The binder covers a patch of helix, loop and strand on a DUF488 domain-containing protein from Nitrososphaeria, where aromatic side chains lie among charged and polar ones. It is a 94-residue minibinder that meets this surface with its N-terminal loop and its first and fourth helices. All structures and effects on binding described here are computed predictions rather than measurements.

Target sequence: MTIYTDSLTNLSRYKSDYYRIAVSATLPFELQHKMDAWFYDLSPSKSLTDKFERDELDINEYTDLYQKEMSATPAISNIKWIKDYSRRNDVVLLCYEPENMNKCHRHILKQLIENS

Starting binder, the initial parent sequence: NSEEDAGESPEARAARRARFAAHQVERRGPDVPPAVKALVAERFVRLFAKPRGAREDLKREIRELLKDAPDLVEGLEQFIEAAEAEEAEEEAAQ

Predicted complex (target, then binder):
């Protein structure tokens, strides 16, 4: 089965045949009751996000730092859980960046899960 | 009701919401004892299986079980309110 990534603004594209995981730091309650899970510990820290948004890091530095954050508990356990679940189920990882999708951590996270 | 989600029964939706709540307790309550997490998860399964007017005792039990985690309780209560508002809209549209 496959791990997909998309914006939370596109949540309506995914029905109950997908396991819908929010990986944003925040999630409005209106969206929470439409989700399967919310793994906020898989979002980057505020410090890392702020540095990247201020252009203090290039994409390679951001990717390396995000991967280091995801190597700690509880993030590492959640990555393994998603990997095991995705073997038999379609999964979509959702976060907010609808307009700037190339800068969202969900793409890095997908690769971390697939390589775990 | 969305034309693209024909496969989710009310029972499946209730189970999904209960599972979501249980996952939030697991993730946001690292200091909550595992036995208490299990009791809370069981209460959420029963809560979403009941009509909205019959949930007050279970809401009270969840609050008491999580009394030492007030931020978690607040978030869970807001989740329940949002889910209940959606249920009311679905029933009114029927």
């Amino acid at each position: 089965m496959t791990i997909y990534t998309d914006s939370l603004t596109n949540l309506s594209r995914y029905k109950s045949d997908y396991y819908r995981i929010a990986v944003s730091a925040t999630l409005p309650f209106e969206l929470q009751h439409k989700m399967d899970a919310w793994f906020y510990d898989l979002s980057p820290s505020k410090s890392l996000t702020d540095k990247f948004e201020r252009d203090e890091l290039d994409i390679n530095e951001y990717t390396d730092l995000y991967q280091k954050e995801m190597s700690a508990t509880p993030a590492i356990s959640n990555i393994k859980w998603i990997k095991d679940y995705s073997r038999r189920n379609d999964v979509v990882l959702l976060c907010y960046e609808p307009e700037n999708m190339n800068k969202c951590h969900r793409h890095i996270l997908k690769q971390l899960i697939e390589n775990s | 009701n969305s034309e693209e989600d024909a496969g989710e029964s009310p029972e499946a939706r209730a189970a999904r919401r209960a599972r979501f709540a249980a996952h939030q307790v697991e993730r946001r309550g690292p200091d909550v004892p595992p036995a208490v997490k299990a009791l809370v998860a069981e209460r959420f399964v029963r809560l979403f299986a009941k009509p909205r007017g019959a949930r007050e005792d279970l809401k009270r039990e969840i609050r008491e079980l999580l009394k030492d985690a007030p931020d978690l309780v607040e978030g869970l209560e807001q989740f329940i309110e949002a889910a209940e508002a959606e249920e009311a809209e679905e029933e009114a549209a029927q």

The first design carries R19F, and predicted affinity falls sharply. Binder Arg19, in helix 1, forms a salt bridge with target Asp36. Phenylalanine has neither charge nor hydrogen-bond donors to offer a carboxylate, which may be why the variant cannot be placed reliably on the target. Arg19 stays.

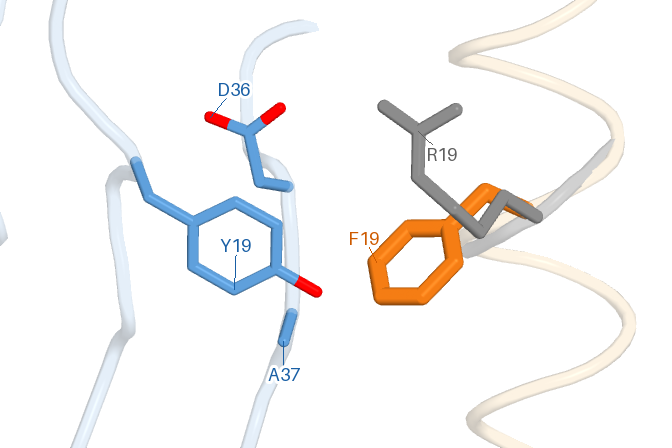
R19F laid onto the parent's pose near target Tyr19, Asp36 and Ala37, with the old side chain gray, the new one orange and target residues blue. Here and below, any dashes link polar atoms that lie close in one sampled model; a bond that most other predictions lack is treated as absent in the text.

F79M, in helix 4, is expected to help. Binder Phe79 rests against target Gln32 and His33, and methionine keeps the same partners, so the contacts alone do not explain the gain. A flexible nonpolar chain may fit this target helix more comfortably than a rigid ring. This design becomes the parent sequence.

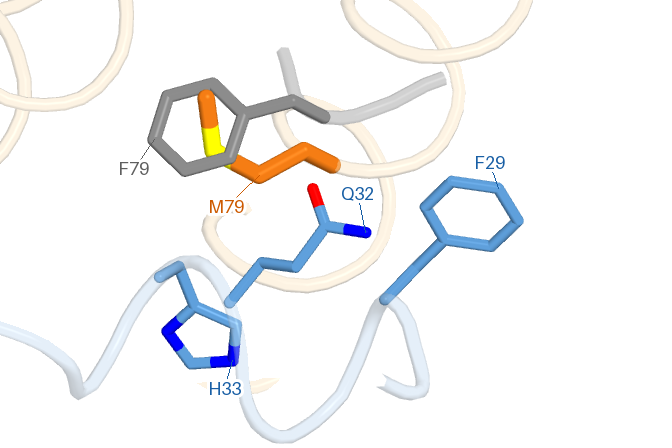
F79M beside target Phe29, Gln32 and His33.

With R27Q, in helix 1, predicted affinity rises. Binder Arg27 lies against target Phe39 and Tyr40, with a backbone hydrogen bond to Tyr40, a salt bridge to Asp41 and a hydrogen bond to Asn78. Glutamine gives up those polar links, keeps the aromatic packing and hydrogen-bonds to the backbone of target Trp38.

Nearby, binder Arg19 and His23 gain contacts with target Tyr19, and binder Phe20 forms a main-chain hydrogen bond with target Asp36. The shorter side chain seems to let the helix settle better as a whole. Gln27 joins Met79 in the parent sequence.

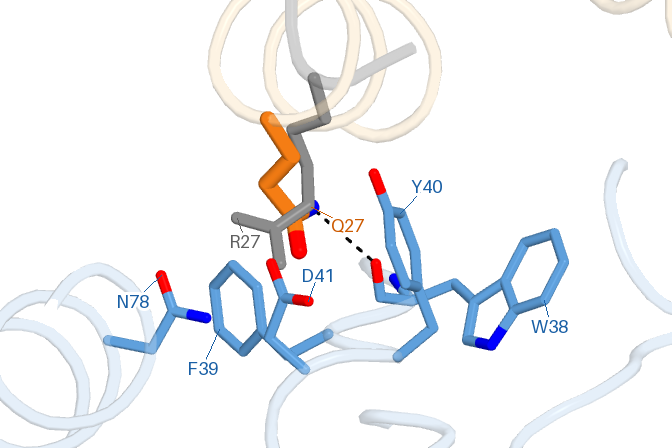
R27Q with target Trp38, Phe39, Tyr40, Asp41 and Asn78.

E4D leaves predicted affinity about where it was. Glu4, in the binder's N-terminal loop, only grazes target Lys15, and aspartate does no more than brush target Ser12. Shortening a loosely engaged side chain while keeping its charge apparently matters little, and the substitution is not kept.

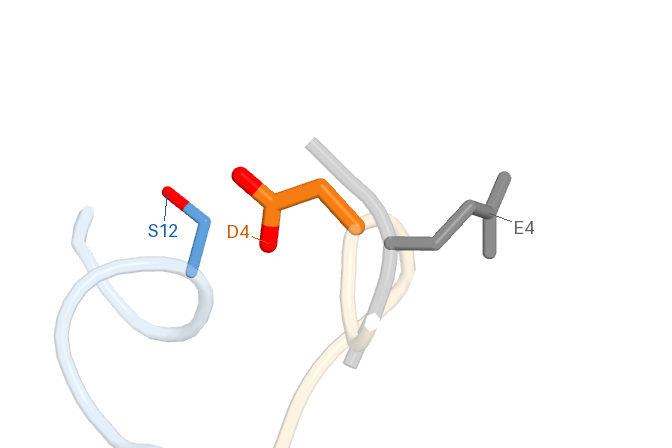
E4D near target Ser12.

M79Q is expected to hurt badly. Where binder Met79 nestles against target Gln32 and His33, the glutamine design yields no dependable bound model. The two side chains are similar in length, but glutamine ends in an amide that is costly to take out of water. Since phenylalanine is also accommodated, nonpolar character is probably what this position needs. The parent sequence keeps Met79.

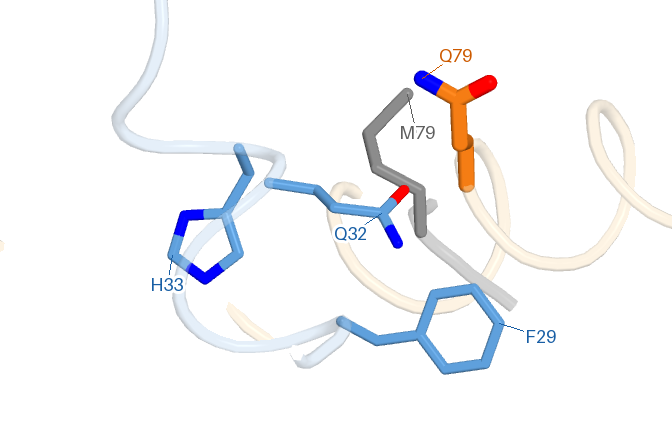
M79Q beside target Phe29, Gln32 and His33.

Farther along helix 4, E86K brings a steep fall in predicted affinity. Binder Glu86 leans on target His33 and pairs with target Lys34. Reversing the charge would replace that salt bridge with two neighbouring lysines, a plausible reason that the binder's placement becomes uncertain. Glu86 is retained.

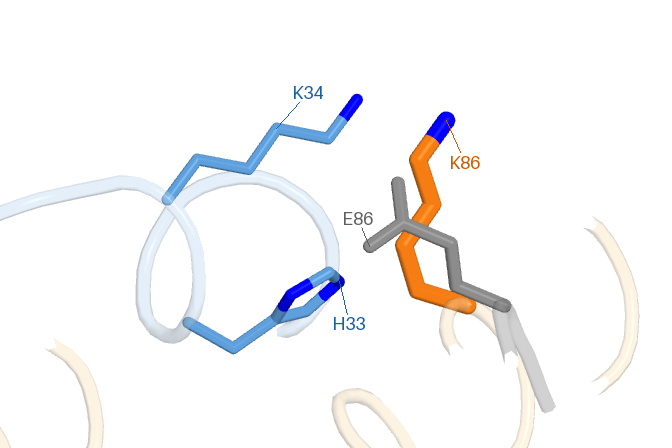
E86K laid onto the parent's pose, next to target His33 and Lys34.

For F20A, in helix 1, predicted affinity falls a long way. Binder Phe20 sits among target Gln32, Met35, Asp36, Ala37 and Trp38, while its backbone bonds to that of Asp36. Alanine could in principle keep the backbone bond, but a methyl group cannot replace the ring's broad nonpolar surface. That loss likely explains why no convincing complex emerges, and Phe20 stays.

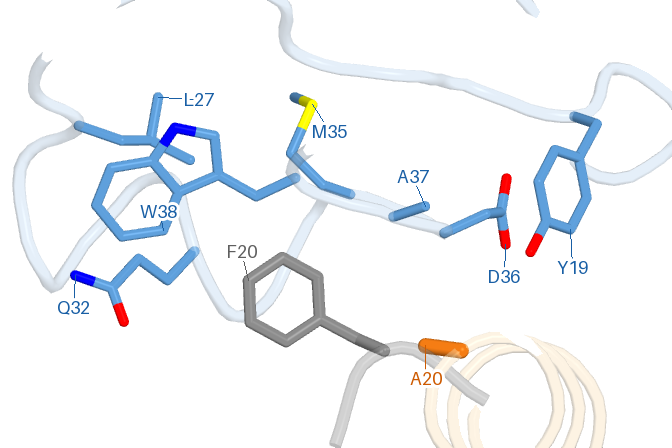
F20A among target Tyr19, Leu27, Gln32, Met35, Asp36, Ala37 and Trp38.

E8M, in the N-terminal loop, is expected to help greatly. Binder Glu8 touches target Ser16 and forms a salt bridge with target Arg20. Methionine loses the bridge but lies along both Lys15 and Ser16 of the target, where the lysine's hydrocarbon stem could suit a nonpolar neighbour.

The rest of the loop also engages: binder Glu3 and Glu4 gain backbone hydrogen bonds with target Lys15 and Arg20, respectively, and Glu4 meets target Leu11. In exchange, binder Arg16 loses its bond to the backbone of target His33, and binder Gln24 its packing against target Trp38. A better-seated loop probably outweighs these losses, and Met8 enters the parent sequence.

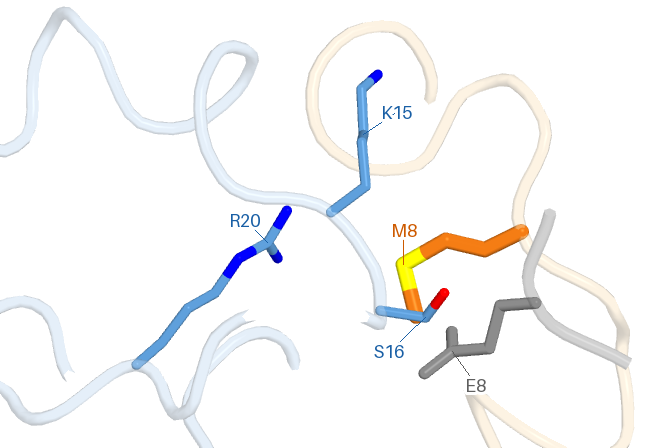
E8M with target Lys15, Ser16 and Arg20.

E4Q makes no appreciable difference to predicted affinity. Binder Glu4 now contacts target Leu11, makes backbone hydrogen bonds with target Lys15 and Arg20, and pairs with target Lys34. Glutamine keeps the Leu11 and Arg20 contacts, drops the Lys15 bond and turns the salt bridge into a hydrogen bond. The charge therefore looks dispensable, though the parent sequence keeps Glu4.

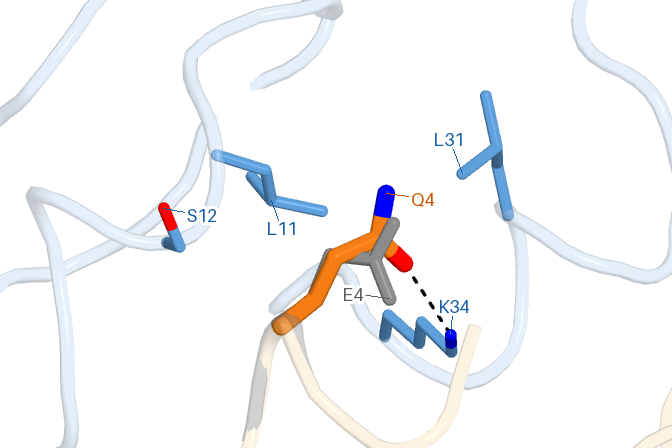
E4Q near target Leu11, Ser12, Leu31 and Lys34.

The design with R19N shows a large fall in predicted affinity. In the current parent sequence, binder Arg19 lies against target Tyr19 as well as bridging to target Asp36. Asparagine is polar, but it is neutral and probably too short to serve both partners. No trustworthy binding mode is found, and the substitution is dropped.

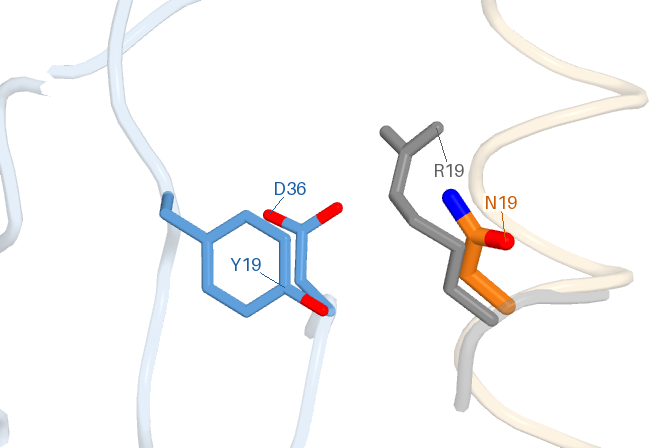
R19N laid onto the parent's pose, by target Tyr19 and Asp36.

F20W is expected to hurt severely. Tryptophan preserves the aromatic character of binder Phe20, yet the binder no longer takes up a well-defined position. The site formed by target Gln32 and the stretch from Met35 to Trp38 may be too tight for an indole. Together with the alanine result, this suggests a close requirement on size, and phenylalanine remains.

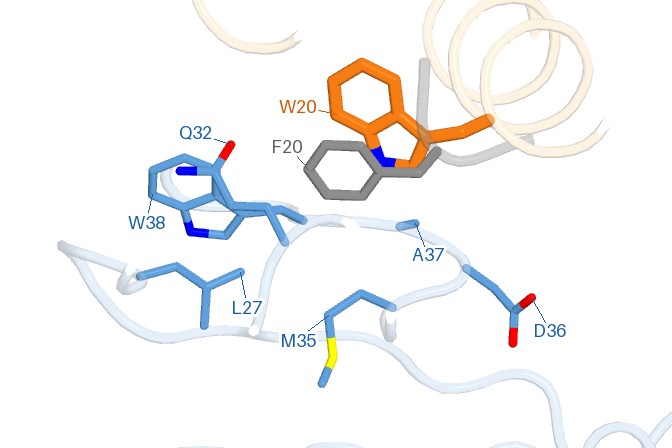
F20W among target Leu27, Gln32, Met35, Asp36, Ala37 and Trp38.

With R19H, predicted affinity falls heavily. Histidine offers a ring and hydrogen bonding, but it is shorter than arginine and mostly uncharged at neutral pH, and the bound arrangement is left in doubt. Like phenylalanine and asparagine, it presumably cannot replace the salt bridge to target Asp36, whatever it might offer target Tyr19. The binder keeps Arg19.

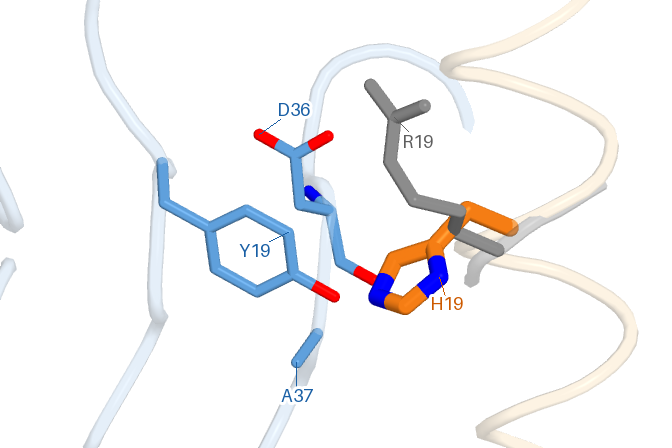
R19H laid onto the parent's pose, by target Tyr19, Asp36 and Ala37.

One turn earlier in helix 1, R16K is expected to hurt a great deal. Binder Arg16 hydrogen-bonds to the target backbone at Lys15 and Tyr18, forms a salt bridge with Asp36, and fits against Lys34, Met35 and the like-charged Arg20. Lysine keeps the charge but gives no credible complex. The likely difference is arginine's flat guanidinium group, whose spread of donors can reach several acceptors at once. Arg16 is retained.

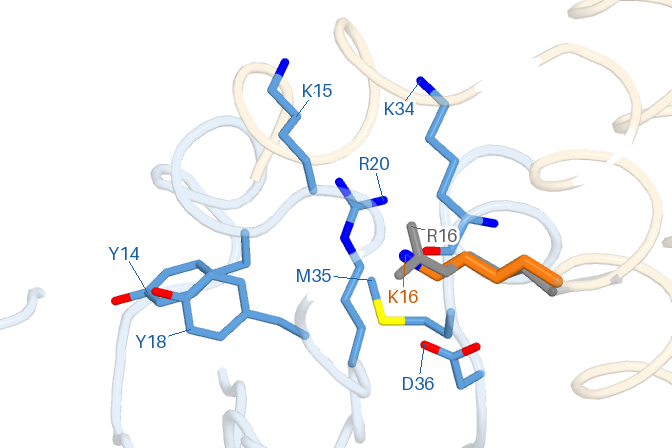
R16K laid onto the parent's pose, among target Tyr14, Lys15, Tyr18, Arg20, Lys34, Met35 and Asp36.

R28Q, also in helix 1, leaves predicted affinity essentially unchanged. Binder Arg28 rests on target Tyr40, and glutamine keeps that contact while adding a hydrogen bond to it. The new bond may do little more than replace bonds to water. The substitution is not carried forward.

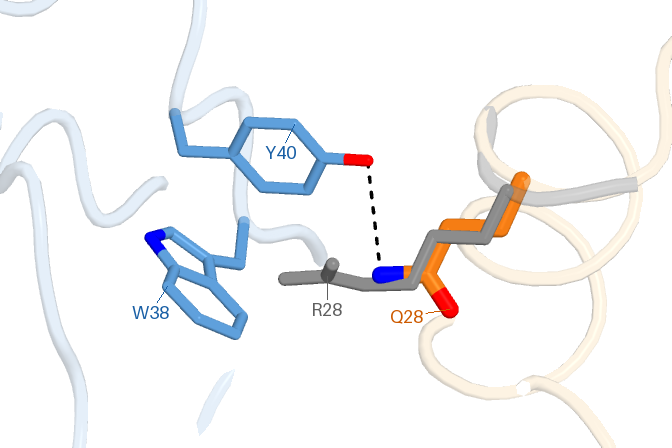
R28Q beside target Trp38 and Tyr40.

F20R causes a large fall in predicted affinity. Arginine brings a charge into the site where binder Phe20 lies against target Met35, Ala37 and Trp38, and no reliable bound structure results. Even with target Asp36 nearby, a flexible cation is probably a poor replacement for a snug nonpolar ring. The parent sequence keeps Phe20.

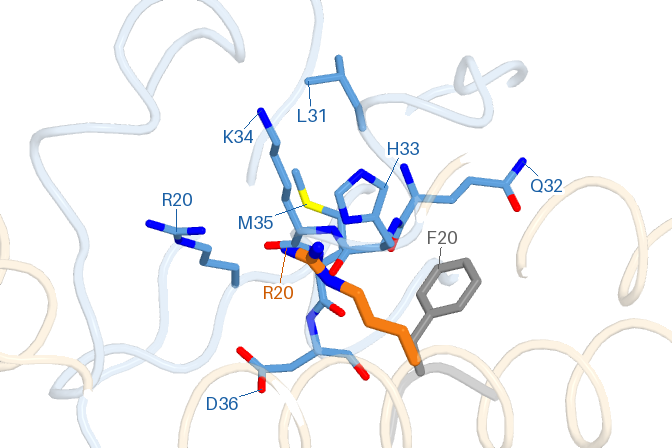
F20R laid onto the parent's pose, near target Arg20 and Leu31 through Asp36.

Q24W sends predicted affinity far down. Binder Gln24, in helix 1, makes only glancing contact with target Trp38, so lost contacts hardly explain why the variant cannot be positioned with any certainty. The bulky indole may simply have no room between the helix and the target. Gln24 stays.

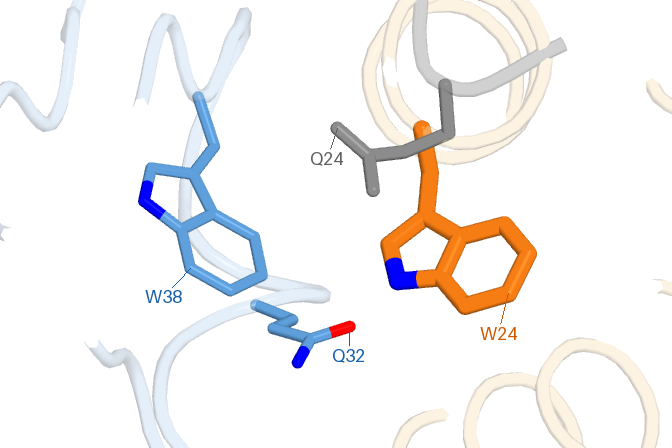
Q24W laid onto the parent's pose, beside target Gln32 and Trp38.

The best design overall is E8M+R27Q+F79M, with a confidently modelled interface and a predicted affinity far above that of the start.

Final sequence: NSEEDAGMSPEARAARRARFAAHQVEQRGPDVPPAVKALVAERFVRLFAKPRGAREDLKREIRELLKDAPDLVEGLEQMIEAAEAEEAEEEAAQ

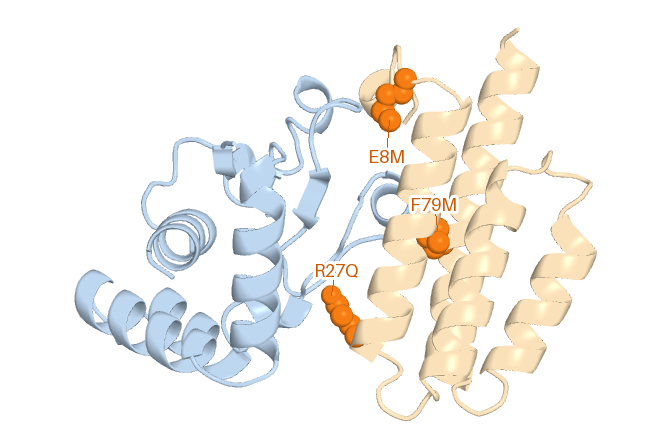
The whole final complex, with the target pale blue, the binder pale orange and the side chains that differ from the start as orange spheres.

The predictions favor a binder anchored by helix 1, with arginines at 16 and 19 engaging target Asp36 and a phenylalanine at 20 fitted against target Met35, Ala37 and Trp38. On helix 4 they favor a flexible nonpolar side chain at 79, against target Gln32 and His33, and a glutamate at 86, facing target Lys34. Glutamine at 27 and methionine at 8 are preferred even though each gives up a salt bridge, while binder positions 4 and 28 tolerate the polar replacements tried. The changes to avoid are replacing either anchoring arginine (even with lysine at 16); shrinking, enlarging or charging Phe20; and introducing a bulky ring at 24, an amide at 79 or a positive charge at 86.